The feature that stands out at this site is a lysine, at one end of a sheet lined with isoleucines. The target is a calcium-binding protein from Snodgrassella, and the sequence shown may be only one of its domains. Its repeats are rich in glycine and aspartate, a pattern well known from calcium-binding proteins.

Target sequence: KNNYTFTQTGDDNDNVITGWYGKDILNGGAGNDTLYGGDGNDILDGEDGDDLLNGDDGDDILIGGAGNDTLNGGKGYDILIGGTGDDILNGGDWEKDRYVFHRNHGQDIVMDKAYNQQQGDILAFENYNSDELWFKQNGNDLIISHIYSTDQVTVKDWFYSNDSRQYSITTSDGKEIFASQVQQLVTAMADFTKNQNDEFSVDEQMLQFNHQTTITSYWGN

The binder was a 67-residue miniprotein, modelled as meeting the target with two helices.

Starting binder sequence: MTKKEERYLEKAIIASDLIIGVIERARDDSDDDDDDDDGGLSEDDKETLEYLMSSLASALQKLKEEQ

Folding the sequences together gives this model.
């Protein structure tokens, strides 16, 4: 009975939809919705509107859709895709989570505090090559920008304290980079920009940076 | 491209990304029991993949119908 799949769909109003035990498929519909997965491995889709998605326990899939959404994976290995709009994504503590970014994802914020995590979360940039991403530090935050659009991910507190966070970043050209190499790349890009005048666009700076360095040497297979 | 076509394309892309994510989650089995299969797909994962593949097929069919 706990493996039985249930589907619930909201209407165009602001809905609160709560899953039960077992696998649930929850769709908010239009409107600013709040979805609770409950126990079990659930699929939550906010669709249109500014939605709040809570996976709770289990290995959940959270899809924000269009609008400015807030996604909380909770416990378990969760997969979060904010969709279009400016989203706030929190995979949760203790387990490895996967954040998926595709073209036109907007300006998203990853807010993840992982204590005692043995493996880090994955930031998966689907349909982006490693040489299209620019890395920058802003205060304690890591900013990952797509050089040909306004797409951007802010990873809050990346540079805060030595509480052993382990993120990996993957791109569609098959590259992967880990936290220590990201730090080196951020430093190299910052040093490069200090030696350029402000007349160059970000994509021109990336081309010049890659010409003077081998950006892919920071990215592993 | 119409707004409907854009919506169905987006749904197809999301379903495709999720299929990849579920497969990678199964292969990233760092703390799961190694039950000696290389795919690592639980019955729940298979059920999720079946749902996502059906969602992808539906989105593609609707995209074709809008042309």
């Amino acid at each position: 009975k706990n493996n039985y799949t249930f589907t619930q769909t909201g209407d165009d109003n602001d809905n609160v939809i709560t899953g039960w035990y077992g696998k649930d498929i929850l769709n908010g519909g239009a409107g600013n919705d709040t979805l609770y997965g409950g126990d079990g491995n659930d699929i939550l889709d906010g669709e249109d509107g500014d939605d709040l998605l809570n996976g709770d326990d289990g290995d959940d899939i959270l899809i924000g859709g269009a609008g400015n959404d807030t996604l909380n994976g909770g416990k378990g290995y969760d997969i979060l895709i904010g969709g279009t709009g400016d989203d706030i994504l929190n995979g949760g503590d203790w387990e490895k989570d996967r954040y998926v970014f595709h073209r036109n994802h907007g300006q998203d914020i990853v807010m993840d505090k992982a204590y005692n995590q043995q493996q880090g979360d994955i930031l998966a940039f689907e349909n982006y090559n490693s040489d299209e991403l620019w890395f920058k530090q802003n205060g304690n935050d890591l900013i990952i920008s797509h050089i040909y659009s306004t797409d951007q991910v802010t990873v809050k507190d990346w540079f805060y304290s030595n509480d052993s966070r382990q993120y990996s970043i993957t791109t569609s050209d098959g590259k992967e980079i880990f936290a220590s190499q990201v730090q080196q790349l951020v430093t190299a890009m910052a040093d490069f920009t200090k030696n350029q005048n402000d007349e160059f666009s970000v994509d021109e700076q990336m081309l010049q940076f890659n010409h003077q360095t081998t950006i892919t040497s920071y990215w592993g297979n | 491209m119409t707004k409907k076509e854009e919506r169905y394309l987006e749904k197809a892309i999301i379903a495709s990304d999720l299929i990849i994510g579920v497969i990678e989650r199964a292969r990233d089995d760092s703390d799961d029991d190694d039950d000696d299969d290389d795919g690592g797909l639980s019955e729940d994962d298979k059920e999720t993949l079946e749902y996502l593949m059906s969602s992808l097929a539906s989105a593609l069919q609707k995209l074709k119908e809008e042309q």

The lysine is Lys23. In the starting model, the binder's Asp44, on helix 2, held it with a salt bridge. Nearby, the binder's Tyr51 lay against the target's Ile25 and Ile43. Helix 1 ran past Ile61, Ile63 and Ile81 towards Tyr77, Lys96 and Arg98, with acidic target residues along its path.

Nothing here was measured in a laboratory: the structures were computed, and each swap's effect was called from a prediction model's own rating of the interface. Each trial altered the parent, meaning the best design so far.

### Trial 1: K11E + S30N

Both swaps fell on helix 1. Lys11 made only slight contact with the target's Glu47, and Ser30 had no lasting contact with the target. By prediction, K11E + S30N probably impaired binding, by a large margin, and the parent was kept. The model no longer settled on a definite arrangement, so no new contacts could be read. K11E put a negative charge near Glu47, and repulsion may have contributed, but the pair was not separated.

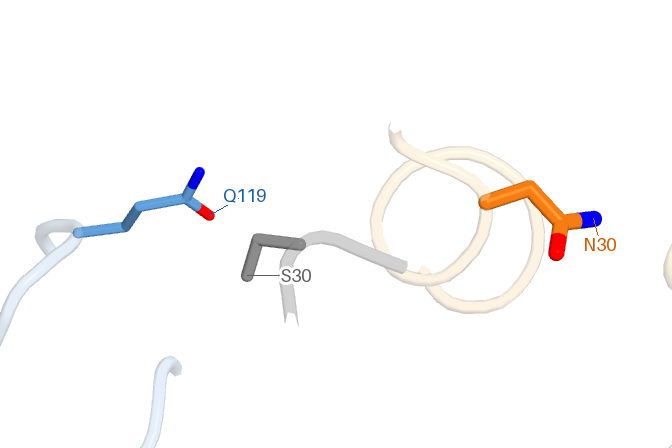
Close-up of S30N laid onto the parent's pose, with the old side chain gray, the new one orange and the target's Gln119 blue. The close-ups each come from a single predicted structure, whose polar contacts are dashed; the text follows the consensus of the predictions, so the two can differ.

### Trial 2: K11H + R25I

Lys11 was swapped again, this time along with Arg25, further down helix 1. Arg25 lay against the target's Tyr77, and its side chain hydrogen-bonded to that residue's backbone. Introducing K11H + R25I was predicted to lower binding to the target greatly, so the parent stood. Again no reliable placement emerged. Histidine usually carries less positive charge than lysine, which may have mattered near Glu47, though R25I could equally be responsible.

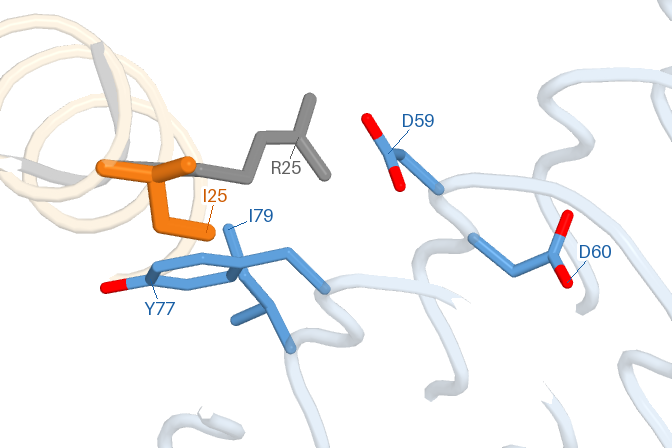
Close-up of R25I laid onto the parent's pose, with the target's Asp59, Asp60, Tyr77 and Ile79.

### Trial 3: R7S + E10K

Arg7, near the start of helix 1, formed a salt bridge with the target's Glu47. Glu10, one turn on, just reached Thr84. With R7S + E10K in place, the binder appeared to underperform the parent in the prediction, by a plain margin, and was not carried forward. Ser7 had no lasting contact, while Lys10 only grazed Thr84 and Asn104. The binder's Asp17 gained a hydrogen bond to His102. Serine is short and uncharged, so the lost salt bridge may have contributed, with E10K's share unknown.

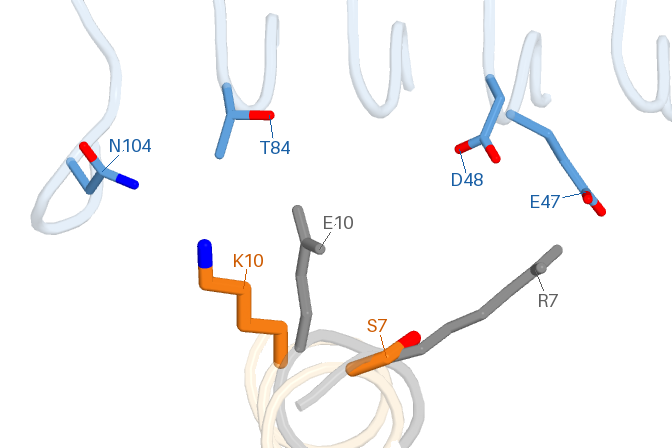
Close-up of R7S and E10K, with the target's Glu47, Asp48, Thr84 and Asn104.

### Trial 4: D44N

Asp44 paired with the target's Lys23 through a salt bridge and a hydrogen bond from its own backbone. It also lay against Asn41 and hydrogen-bonded to it. D44N, tested alone, probably impaired binding severely, according to the prediction, and the parent remained. The model lost its definite pose. Asparagine is close to aspartate in size but carries no charge, so the likeliest reason is the loss of attraction to Lys23.

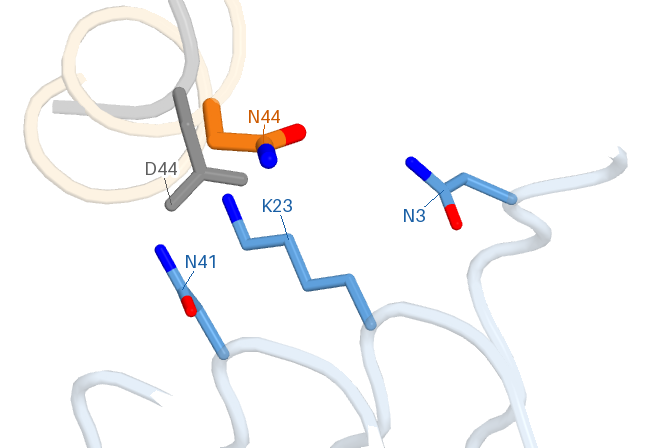
Close-up of D44N, with the target's Asn3, Lys23 and Asn41.

### Trial 5: K11L

Here Lys11, with its slight contact to the target's Glu47, was swapped on its own. Introducing K11L was predicted to lower binding to the target by a large margin, and the parent was retained. No dependable arrangement was found for Leu11. Leucine has no positive charge to offer the acidic surface near Glu47, which may be part of the answer, but so slight a contact does not fully explain so large a drop.

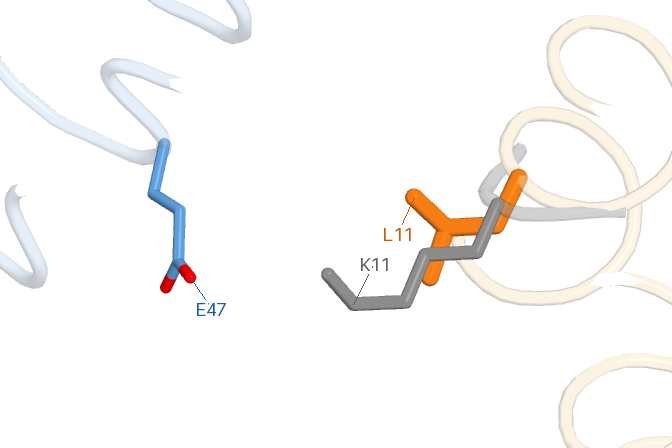
Close-up of K11L, with the target's Glu47.

### Trial 6: I13S + L18W

Ile13 rested against the target's His102, and Leu18 sat on the isoleucine strip, touching Ile61, Ile63 and Ile81. With I13S + L18W in place, the binder appeared, by prediction, to fall far short of the parent, which was kept. The model gave no trustworthy pose from which to read contacts. Tryptophan is much bulkier than leucine and may not have fitted against the strip, but the loss of Ile13's apolar side chain could also have contributed.

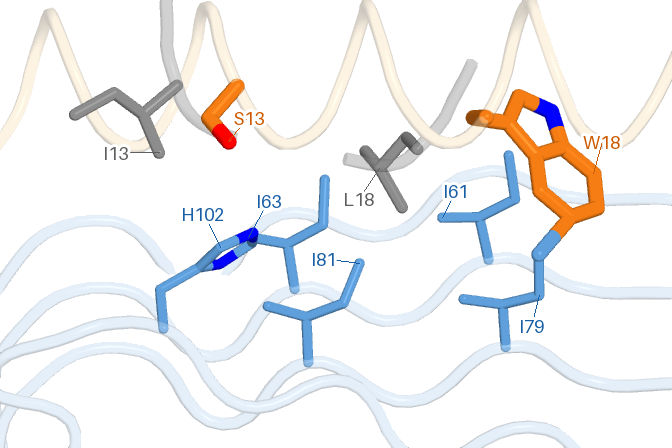
Close-up of I13S and L18W, with the target's Ile61, Ile63, Ile79, Ile81 and His102.

### Trial 7: R7Y + I14Y

Arg7 held its salt bridge with the target's Glu47, and Ile14 lay against Ile63. R7Y + I14Y was predicted to make no real difference to binding, and the parent was not replaced. Tyr7 hydrogen-bonded to Glu47, while Tyr14 spread over Ile63, Ile81 and Gly83. The binder's Lys11 now formed salt bridges with Asp45 and Glu47, and its Leu18 also touched Ile79. These gains may have offset the lost arginine salt bridge.

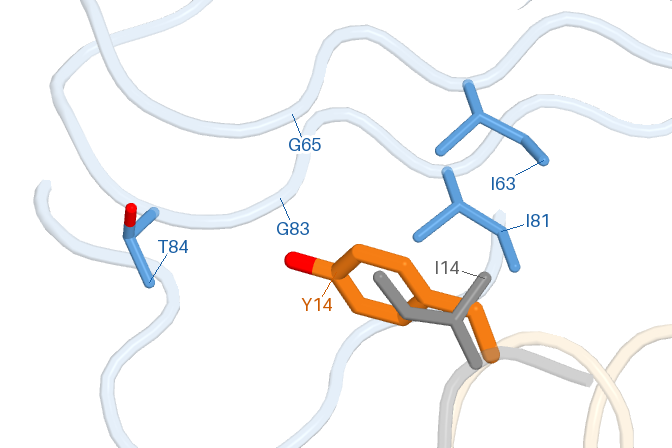
Close-up of I14Y, with the target's Ile63, Gly65, Ile81, Gly83 and Thr84.

### Trial 8: I20R + D44E

Ile20, on helix 1, made slight contact with the target's Arg98 and Glu126. In the parent, Asp44 still had its charge pairing with Lys23 and its hydrogen bond to Asn41. Introducing I20R + D44E was predicted to lower binding to the target greatly, and the parent stayed in place. No definite pose survived. D44E kept the negative charge but lengthened the side chain, while I20R brought a positive charge near Arg98. Either could have done the harm.

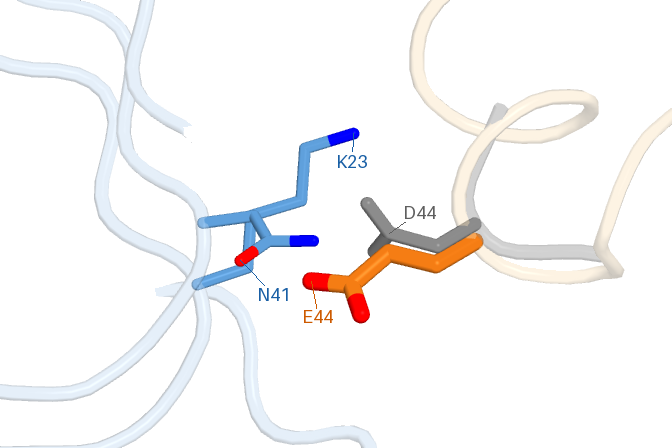
Close-up of D44E, with the target's Lys23 and Asn41.

### Trial 9: S30K

Ser30, towards the end of helix 1, had no lasting contact with the target. With S30K in place, the binder appeared to match the parent in the prediction, and the parent was kept. Lys30 made no lasting contact either, which fits the absence of an effect.

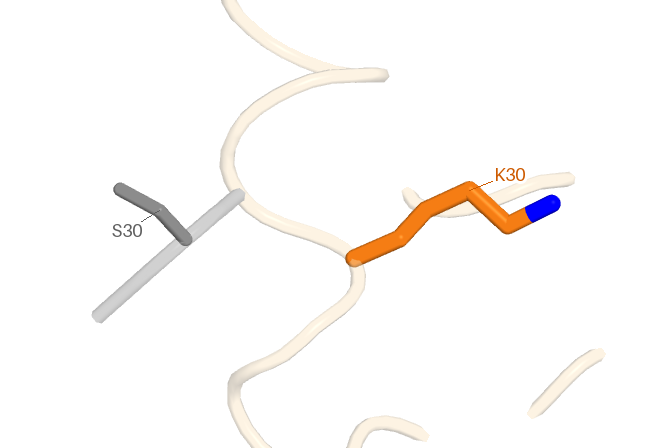
Close-up of S30K, with the parent binder laid onto the new pose and no target residue close enough to be drawn.

### Trial 10: R25E

Arg25 lay against the target's Tyr77 and hydrogen-bonded to its backbone. R25E, which reversed the charge, was predicted to make little difference to binding, and the parent was retained. Glu25 had no lasting contact, and the whole binder shifted. Asp17 left Val100, and Asp28 lost its bonds to Tyr77 and Lys96. In exchange, Arg7 formed a salt bridge with Asp48, and Glu10 lay against Thr84 and hydrogen-bonded to its backbone. The new contacts may have made up for the old.

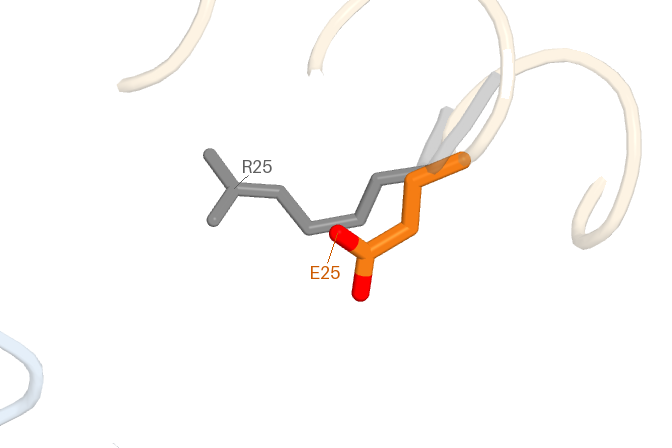
Close-up of R25E, with the parent binder laid onto the new pose and no target residue close enough to be drawn.

### Trial 11: D17F

Asp17, midway along helix 1, touched the target's Val100 and Glu126, and its negative charge sat close to that of Glu126. Introducing D17F was predicted to raise binding to the target by a plain margin, and this design became the new parent. Phe17 lay against Val100, His102 and Glu126. Arg7 now paired with Asp48, while Ile13 left His102 and Ile14 left Ile63. The probable reason is that an uncharged aromatic ring ended the repulsion and suited Val100 and His102 better.

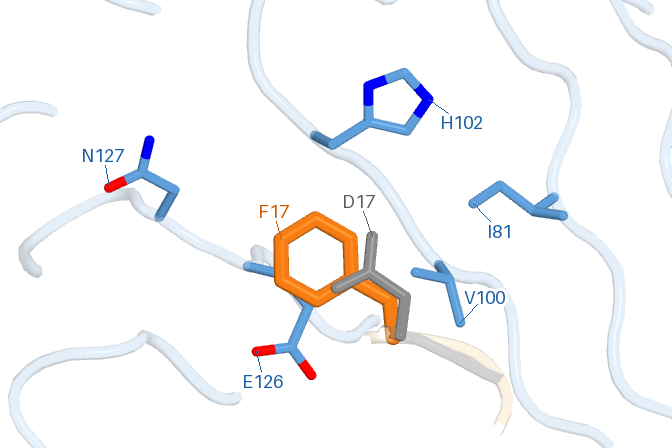
Close-up of D17F, with the target's Ile81, Val100, His102, Glu126 and Asn127.

### Trial 12: S55T

Ser55, on helix 2, had no lasting contact with the target. With S55T in place, the binder appeared to match the parent in the prediction, and the parent was kept. Thr55 also stayed clear of the target, so a neutral result is unsurprising.

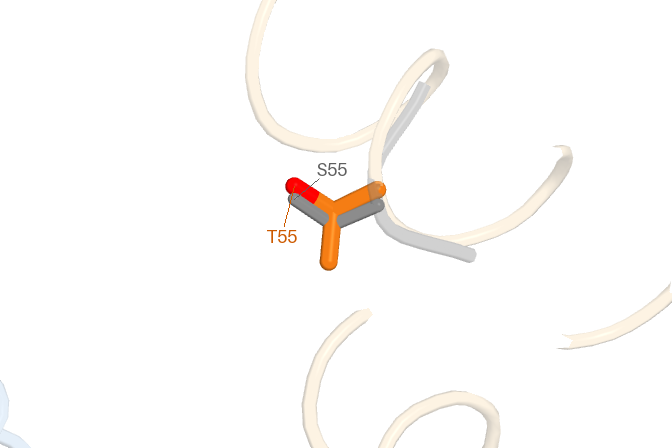
Close-up of S55T, with no target residue close enough to be drawn.

### Trial 13: R7H + G21A

Arg7 now formed its salt bridge with the target's Asp48, and Gly21 just reached Ile79 and Arg98. R7H + G21A was predicted to improve binding by a plain margin, and the design became the parent. His7 made only slight contact with Asp48, whereas Ala21 lay against Ile79. Asp28 gained a salt bridge with Arg98 but lost its packing on Lys96, and Phe17 moved off Val100. Alanine's added apolar surface against Ile79 may have helped, though the two swaps were never tested apart.

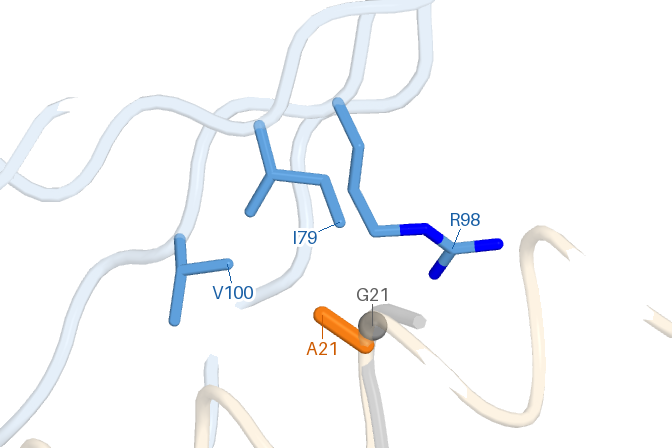
Close-up of G21A, with the target's Ile79, Arg98 and Val100.

### Trial 14: I14S + D33N

Ile14 now rested against the target's Ile81, while Asp33, in the loop between the helices, had no lasting contact. Introducing I14S + D33N was predicted to leave binding to the target about the same, so the parent stood. Ser14 hydrogen-bonded to His102, which Ile13 also touched again, and Asn33 remained free of the target. The new polar contact may have balanced the lost apolar one.

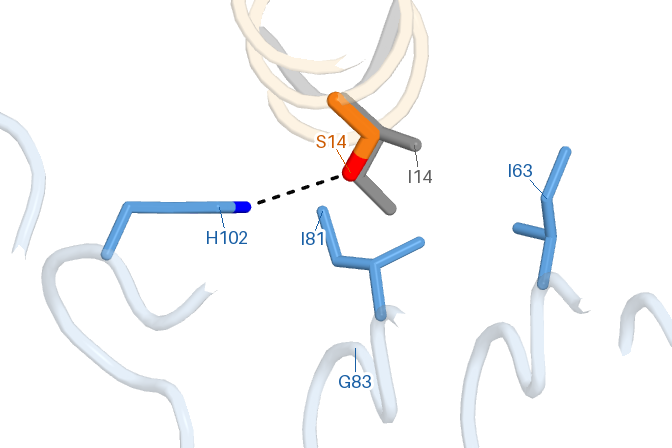
Close-up of I14S, with the target's Ile63, Ile81, Gly83 and His102.

### Trial 15: L18A + D29S

Leu18 covered the target's Ile61, Ile63 and Ile81. Asp29, near the end of helix 1, placed its negative charge close to that of Asp59. With L18A + D29S in place, the binder appeared to outbind the parent in the prediction, by a plain margin, and took its place. Ala18 just reached Ile81, and Ser29 just reached Tyr77. Val22 now lay against Ile61, and Arg25 hydrogen-bonded to the backbone of Asp60. Relief of the repulsion at Asp59 is one plausible reason, but neither swap was isolated.

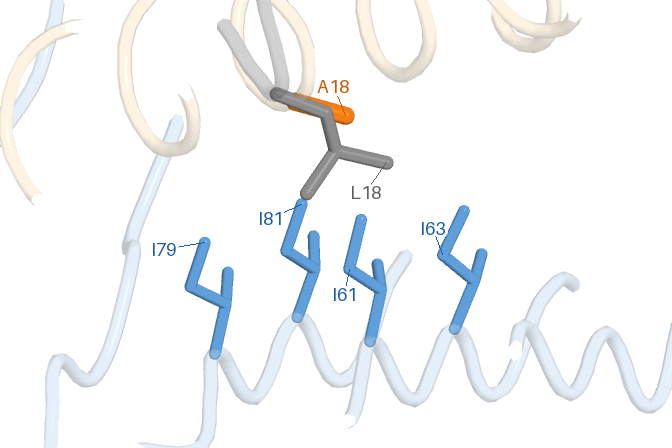
Close-up of L18A, with the target's Ile61, Ile63, Ile79 and Ile81.

### Trial 16: T48S + L52F

Thr48, on helix 2, hydrogen-bonded to the target's Lys23 and lay against Ile43. Leu52, one turn on, made slight contact with Ile61. T48S + L52F was predicted to make no clear difference to binding, and the parent was kept. Ser48 preserved the hydrogen bond, Phe52 covered Ile43, Ile61 and Ile63, and Lys11 paired with Glu47. Against that, Ile14 left His102, Val22 left Ile61, and Asp44 lost its salt bridge with Lys23. Gains and losses may have cancelled.

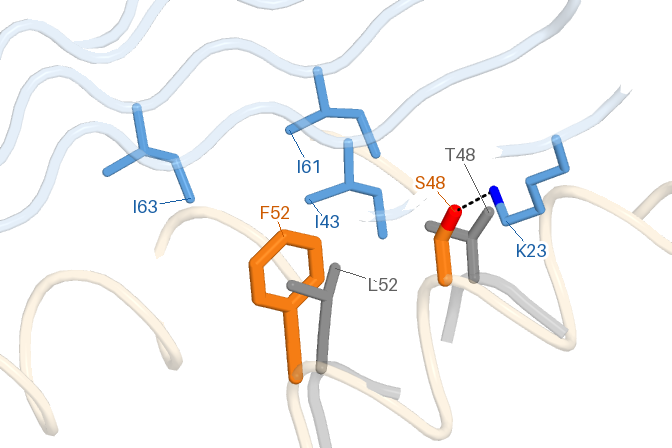
Close-up of T48S and L52F, with the target's Lys23, Ile43, Ile61 and Ile63.

### The best design

The best design was the parent left standing after trial 16. It carried R7H, D17F, L18A, G21A and D29S, and was predicted to bind far better than the starting design.

Best binder sequence: MTKKEEHYLEKAIIASFAIIAVIERARDSSDDDDDDDDGGLSEDDKETLEYLMSSLASALQKLKEEQ

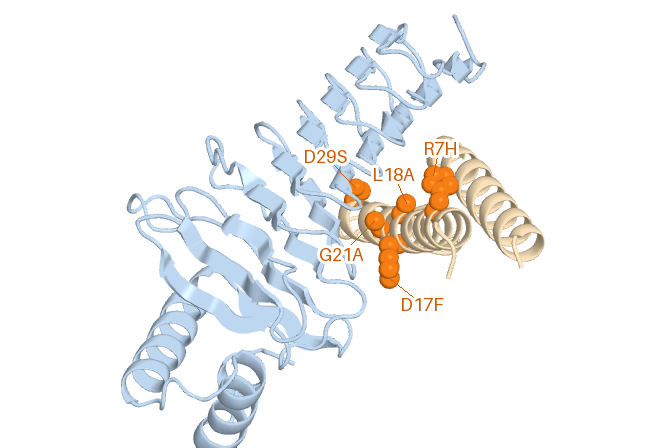
The whole complex, with the target pale blue, the binder pale orange and the side chains that differ from the start shown as orange spheres.

### What this target wants from a binder

The predictions favor an acidic anchor at Lys23. Asp44 supplied it, and removing the charge alone was costly in the model. The longer glutamate also fared badly, though only alongside I20R. One caution is that trial 16 lost this salt bridge in the model without a clear predicted penalty.

Around that anchor, the binder's Glu47 hydrogen-bonded to Thr5, Thr48 to Lys23, and Tyr51 covered Ile25 and Ile43. On helix 1, small or medium apolar side chains met the isoleucines in the best design: Ala21 against Ile79 and Val22 against Ile61. Position 18 accepted alanine in a better-rated design, while tryptophan appeared only in a poor one. At position 17, the predictions favored an aromatic ring beside His102 and Glu126 over an acid. Asp28, never swapped, met Tyr77, Lys96 and Arg98, where a negative charge makes sense.

Lys11 is best kept: all three replacements came with large predicted losses, one of them alone, for reasons the contacts only partly explain. Arg25 made several contacts in the best design, yet glutamate was tolerated there in the starting one. Position 14 accepted tyrosine or serine, each in a pair, without clear change, and S30K and S55T, away from the target, did nothing noticeable.

What to avoid, above all, is negative charge facing the target's own acids. In the predictions, replacing it with an aromatic ring near Glu126 helped on its own, and removing it near Asp59 was part of a pair that helped.